The target was the DUF3572 domain-containing protein from Kaustia mangrovi.

Target sequence: MRKTTAMTAESAEILALRALQFLASDPERLGRFLAATGTGPEDLKARAGDPTFLGSVLDHLLQDESLIFLFAETENISPATPEAARRMLPGGLPLAEG

Starting nanobody, numbered sequentially along the chain: QVQLVESGGGLVQPGRSLRLSCAASGYTIENQFLAWYRQAPGKQRELVASILVIGITNYADSVKGRFTISRDNGKNTVYLQMNSLKPEDTAVYYCNVNSNDYWGQGTQVTVSS

Backbone model:
């Protein structure tokens, strides 16, 4: 069963928080994200409420096709949904697929 | 078999505080995405607060600085501390665990003179 949610700024923020939850549930995935974005563990807590930072969480997923598909399966959503969510969050241009 | 039981709602005056509780049974909330939503009459349901597995919290702009989400894994319970309540906070508040399947039945919060 597929879930369909209208993409708004709020639903994009929620999806990005769930993406952060997904990364944080696996120490290797979280560590790679923190290293890739130059984010320290203390900074992570302070920045998780920032929509620009939430955009960077989705950017990290969008650079790894197998990670996108695994996240989408976990969330029971289309693999295209993370990109749609990214466009609703601040932080600049879509990644290379754009 | 999963049950979420919300409590702590009520009628209060502006500026007062309430603490909502959501006790889970049949499901362990540790390591789960936990959230509180609210829905006022005639409005869409909105996310109020969430807490991730590593303790990171997020809040709607309208409640930042006034509301605090927390959890007690030992009691398998998630909380929403609501301070400085405003009439605009009037809504049914819903507990949600792992956003896919598990919702509470809601608890009414009414803030009125």
């Amino acid at each position: 069963m597929r879930k369909t949610t209208a993409m708004t700024a709020e639903s994009a923020e929620i999806l990005a928080l769930r993406a952060l939850q997904f990364l944080a549930s696996d120490p290797e995935r979280l560590g790679r994200f923190l290293a890739a974005t130059g984010t320290g563990p203390e900074d992570l807590k302070a920045r998780a409420g920032d929509p620009t930072f939430l955009g960077s969480v989705l950017d990290h997923l969008l650079q790894d096709e197998s990670l996108i598909f695994l996240f989408a399966e976990t969330e029971n959503i289309s693999p295209a949904t993370p990109e749609a969510a990214r466009r609703m969050l601040p932080g600049g241009l879509p990644l290379a697929e754009g | 078999q999963v049950q979420l039981v919300e409590s702590g709602g009520g009628l209060v005056q502006p500026g007062r505080s309430l603490r909502l509780s959501c006790a889970a049974s049949g499901y362990t909330i540790e390591n789960q995405f936990l959230a509180w939503y609210r829905q006022a009459p005639g409005k869409q349901r909105e996310l109020v607060a969430s807490i991730l597995v590593i303790g990171i919290t997020n809040y709607a702009d309208s409640v930042k600085g006034r509301f605090t989400i927390s959890r007690d894994n030992g009691k398998n319970t998630v909380y929403l501390q609501m301070n400085s309540l405003k009439p605009e906070d009037t809504a049914v508040y819903y507990c949600n665990v792992n956003s896919n399947d598990y919702w509470g039945q809601g608890t009414q919060v009414t803030v009125s003179s």

All structures and binding outcomes described here were predicted by computation rather than measured.

## Variant 1: N58→Y

The change N58→Y in the nanobody's CDR2 had a large positive predicted effect, and the variant became the current lead. Asparagine had rested against target L17, whereas tyrosine reached both L17 and G49, its broad ring probably covering more nonpolar surface. Elsewhere, binder I56 gained contact with target L20, and binder S99 lost a hydrogen bond to target R18.

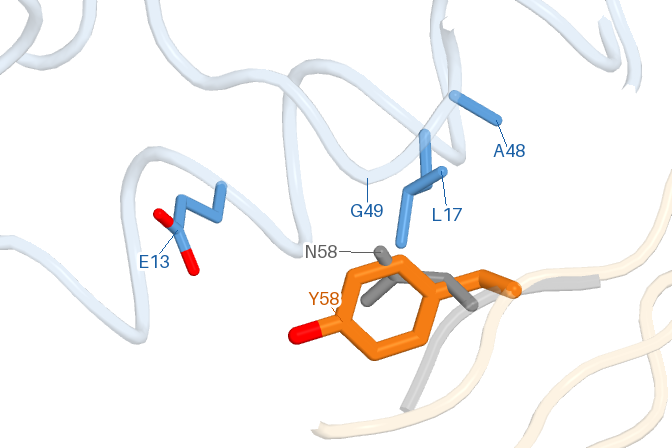
N58→Y beside target E13, L17, A48 and G49, with the old side chain gray, the new one orange and target residues blue. Only one of the repeated predictions is pictured each time, with dashes for its possible hydrogen bonds; a bond that most other predictions lack is treated as absent in the text.

## Variant 2: N31→K/Q32→H

With N31→K/Q32→H in CDR1, predicted binding was much weaker, and the pair was dropped. The backbone of N31 had hydrogen-bonded to target Q21, which binder Q32 only grazed. The variant could not be placed reliably on the target. The new side chains may have disturbed the loop, but neither was tested alone.

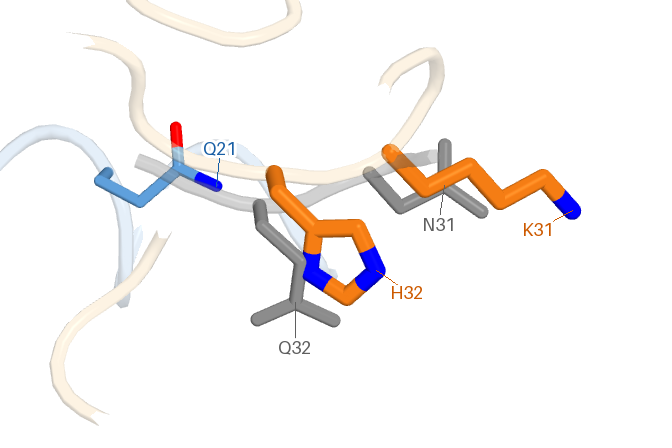
N31→K/Q32→H beside target Q21.

## Variant 3: V53→I/I54→L

The CDR2 changes V53→I/I54→L strengthened predicted binding and were carried forward. Position 53 kept its backbone hydrogen bond to target Q21 and its packing against Q21 and A24. Position 54 still only brushed the target, while binder S99 gained contact with target R18. A subtly better hydrophobic fit was plausible, though neither change could be credited separately.

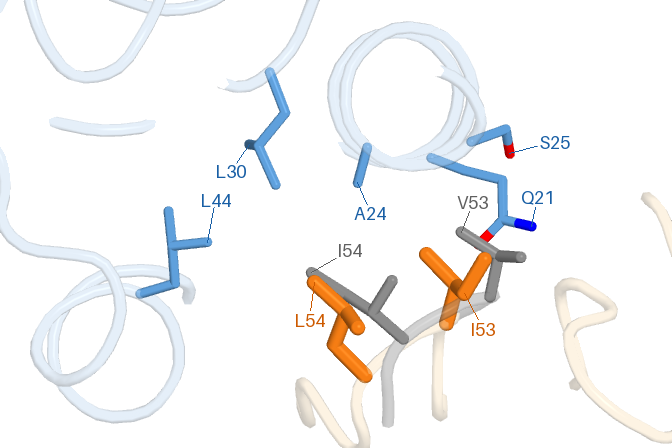
V53→I/I54→L with target Q21, A24, S25, L30 and L44.

## Variant 4: F33→N

In CDR1, F33→N had a strongly negative predicted effect. Phenylalanine had lain across L17, R18 and Q21 on a target helix, and with asparagine no dependable complex emerged. A short, polar amide presumably could not replace the ring's broad packing surface.

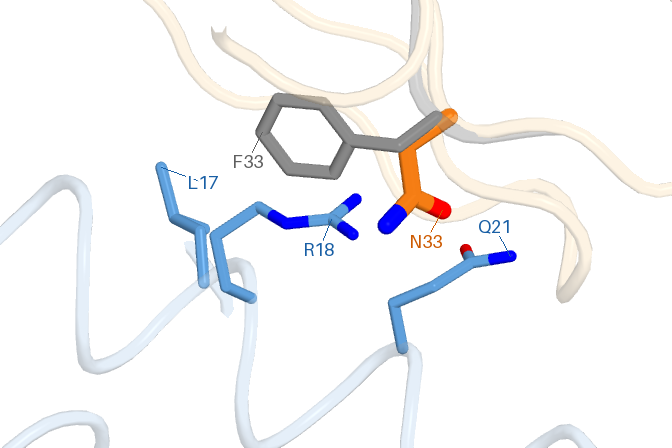
F33→N laid onto the current lead's pose, near target L17, R18 and Q21.

## Variant 5: F33→L

Predicted binding was also far weaker with F33→L, and the binding geometry became uncertain. Leucine preserved the position's hydrophobic character, so the result suggested that target L17, R18 and Q21 also needed the size or flatness of a ring.

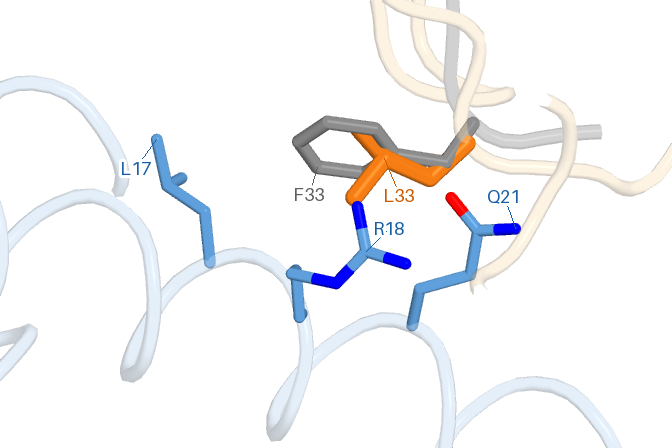
F33→L beside target L17, R18 and Q21.

## Variant 6: F33→W/S99→E

Combining F33→W/S99→E, in CDR1 and CDR3, weakened predicted binding. Tryptophan kept the phenylalanine's contacts and added target I14, but glutamate made no stable contact, despite its charge being opposite to that of target R18.

The nanobody also shifted. Its I56 reached target A48, and its Y58 met target I14 and hydrogen-bonded to target E10. In exchange, binder Y37 and L52 left target I14 and L20, respectively, and binder L47 lost its backbone hydrogen bond to E10. The larger ring may have forced this move, although the glutamate could have contributed.

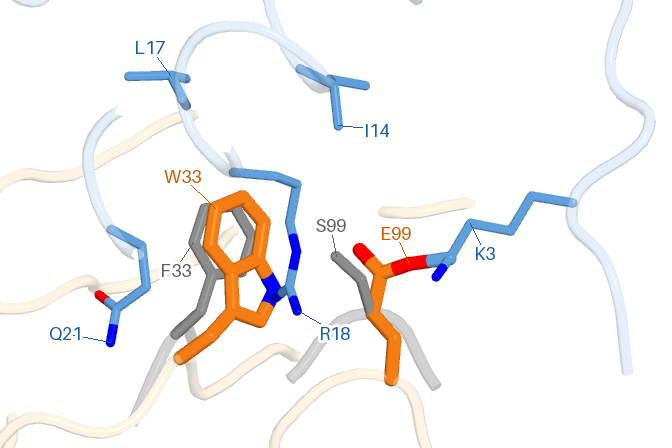
F33→W/S99→E with target K3, I14, L17, R18 and Q21.

## Variant 7: F33→V

The predicted effect of F33→V was large and negative. No trustworthy bound arrangement was found, probably because the short, branched valine could not span target L17, R18 and Q21 as phenylalanine had.

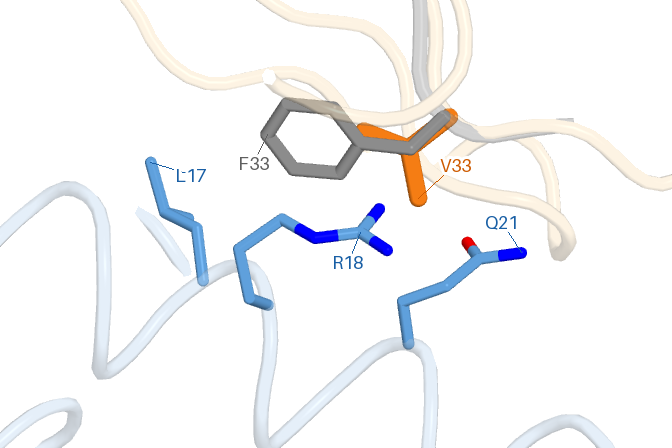
F33→V superimposed on the current lead's pose, with target L17, R18 and Q21.

## Variant 8: F33→Y/L54→Y

Introducing two tyrosines, F33→Y/L54→Y, made predicted binding much weaker and left the nanobody's placement unresolved. The added hydroxyl at 33 may have fitted poorly against the target helix. Alternatively, a ring at 54 may have crowded a site where leucine had only skimmed target A24, L30 and K45.

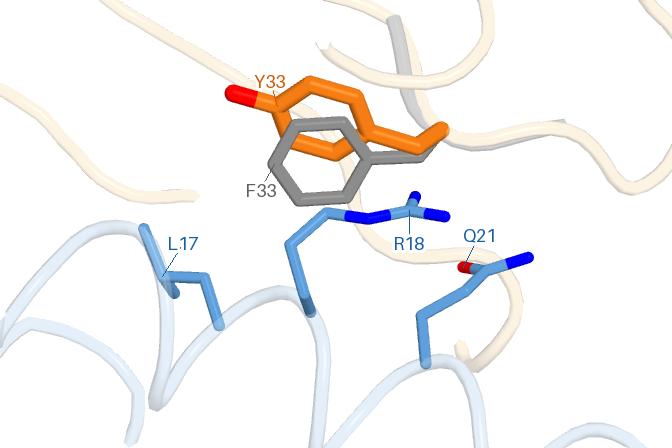
F33→Y laid onto the current lead's pose, beside target L17, R18 and Q21.

## Variant 9: S99→T

The CDR3 change S99→T left predicted binding essentially unchanged and was not kept. Serine had packed against target R18, whereas threonine made only glancing contact with I14 and R18. Its extra methyl group apparently added little.

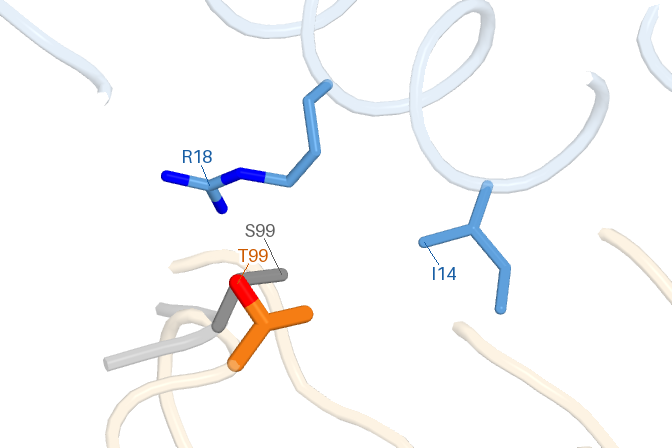
S99→T near target I14 and R18.

## Variant 10: L52→F/G55→S

For L52→F/G55→S in CDR2, the predicted effect was strongly negative. L52 had sat against target L20 and Q21, with binder G55 just reaching target K45, but the variant had no reliable docking position. Phenylalanine may have been too bulky, or the loop may have needed glycine's backbone freedom.

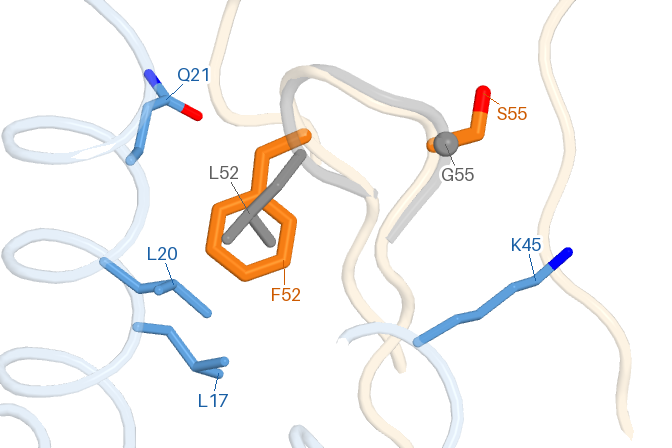
L52→F/G55→S with target L17, L20, Q21 and K45.

## Variant 11: I56→F

Much weaker predicted binding followed I56→F in CDR2. Isoleucine had contacted target L20 and L44, and no convincing complex was obtained with phenylalanine. Since both side chains are hydrophobic, size or shape was the likely difficulty.

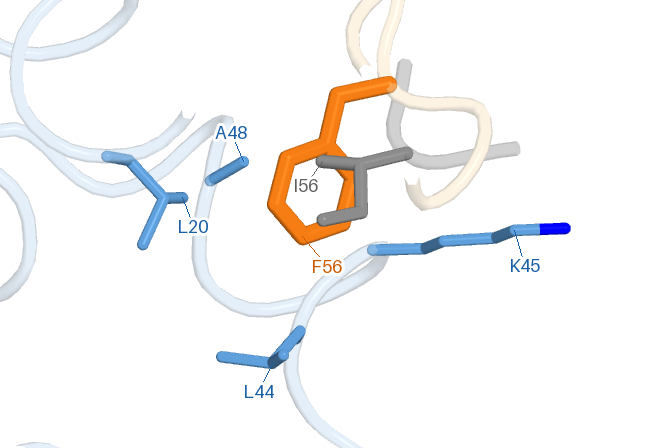
I56→F among target L20, L44, K45 and A48.

## Variant 12: L52→N/I53→R

The pair L52→N/I53→R had a large negative predicted effect. The original residues had together covered target L20, Q21 and A24, and their replacements left the binding mode undefined. An amide and a charged group probably suited this largely nonpolar patch poorly, though their effects were not separated.

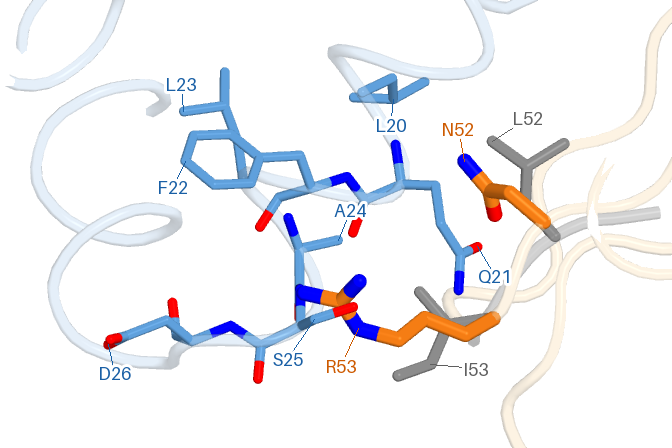
L52→N/I53→R overlaid on the current lead's pose, with target L20, Q21, A24 and neighbouring residues.

## Variant 13: F33→N/G55→D

Predicted binding was far weaker for F33→N/G55→D. Aspartate might in principle have paired with nearby target K45, but no dependable structure supported this. F33→N alone had already caused a large loss, so the variant revealed little about position 55.

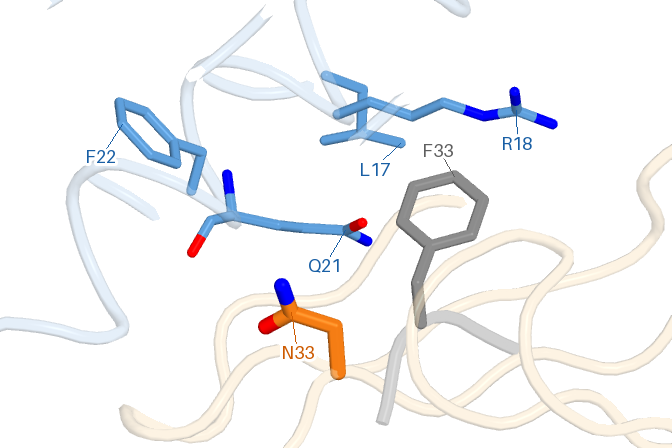
F33→N with target L17, R18, Q21 and F22.

## Variant 14: F33→Y/L54→V

With F33→Y/L54→V, the predicted effect was again strongly negative, and the interface could not be modelled with confidence. Tyrosine at 33 had now fared badly alongside both a larger and a smaller residue at 54. That cast suspicion on its hydroxyl, a group costly to bury without a partner, but did not isolate it.

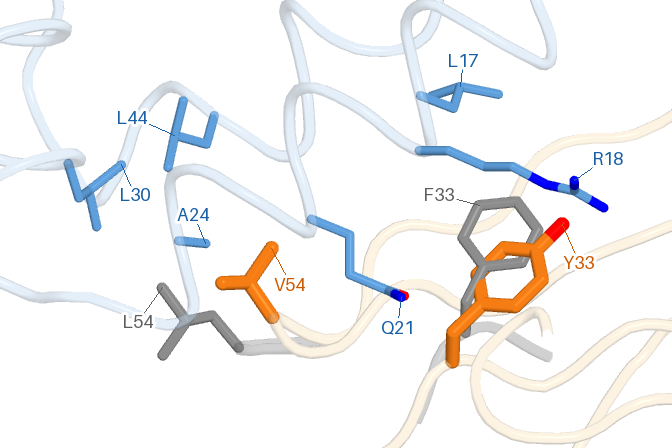
F33→Y/L54→V beside target L17, R18, Q21, A24, L30 and L44.

## Variant 15: S99→N

Predicted binding was stronger with S99→N, which joined the current lead. Asparagine lay against target R18, as serine had. Its longer polar side chain may have complemented the arginine better, but the contacts did not explain the gain.

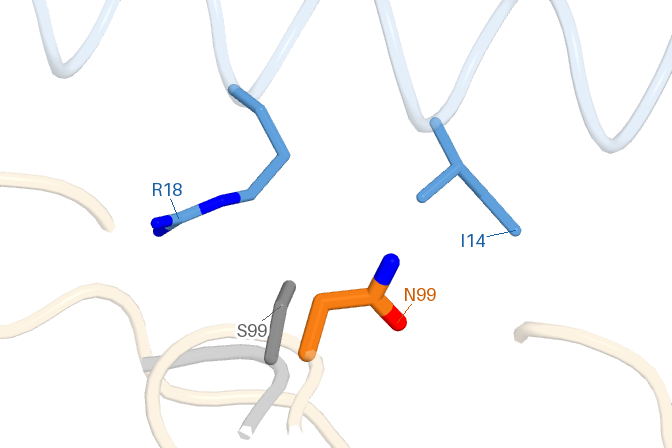
S99→N beside target I14 and R18.

## Variant 16: G55→F/Y58→R

The CDR2 pair G55→F/Y58→R greatly weakened predicted binding and was discarded. In the current lead, Y58 hydrogen-bonded to target E13 and rested on L17 and G49, while binder G55 grazed target K45. The variant had no well-defined bound position. Losing the tyrosine ring or forcing bulk into the glycine position could each have been responsible.

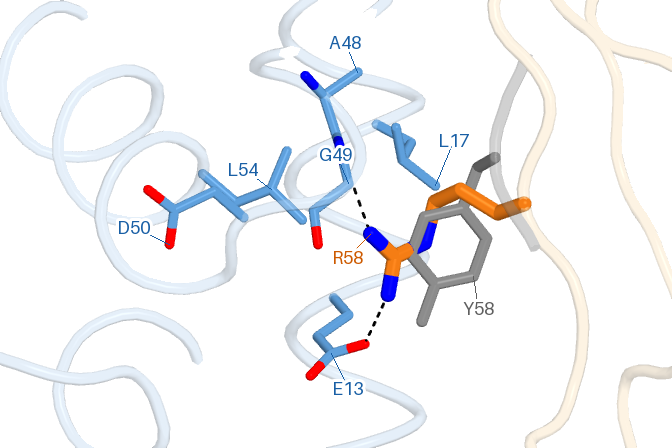
Y58→R with target E13, L17, A48, G49, D50 and L54.

## The resulting design

Variant 15 was the best overall. It carried V53→I/I54→L/N58→Y/S99→N, and its predicted binding was much stronger than that of the starting nanobody, with a confidently modelled interface.

Final sequence: QVQLVESGGGLVQPGRSLRLSCAASGYTIENQFLAWYRQAPGKQRELVASILILGITYYADSVKGRFTISRDNGKNTVYLQMNSLKPEDTAVYYCNVNNNDYWGQGTQVTVSS

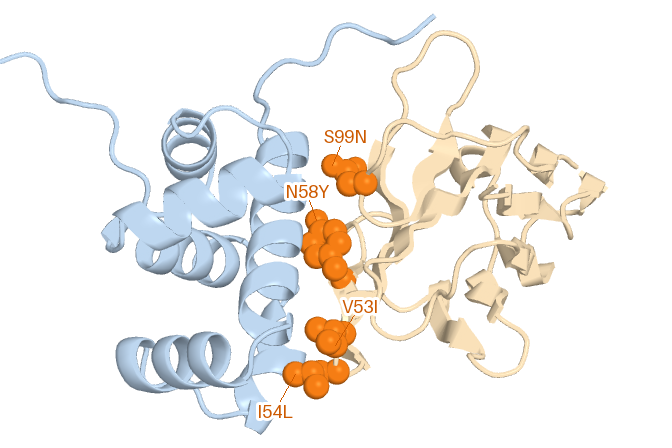
The whole final complex, with the target pale blue, the binder pale orange and side chains that differ from the start as orange spheres.

The predictions favored a binder that covered the target's helical face from I14 to A24 with closely fitted aromatic and aliphatic side chains. Phenylalanine was preferred at binder position 33, across target L17, R18 and Q21. Tyrosine at 58 gave the only large gain, and in the final model it combined packing with a hydrogen bond to target E13. Aliphatic residues at 52, 53 and 56 covered target L20, Q21, A24 and L44, while framework Y37 and L47 covered target I14.

Polar contacts completed the modelled interface. The binder's backbone hydrogen-bonded to target Q21 from positions 31 and 53, to E10 from 47, and to K45 from 54. Asparagine was favored at 99, beside target R18, and binder D101 formed a salt bridge with target R2.

The predictions argued against smaller, nonaromatic residues at 33 and against phenylalanine at 56. With less certainty, because the changes came in pairs, they also disfavored tyrosine or tryptophan at 33, polar residues at 52 and 53, a ring at 52, arginine at 58, and the replacements tried for N31, Q32 and G55.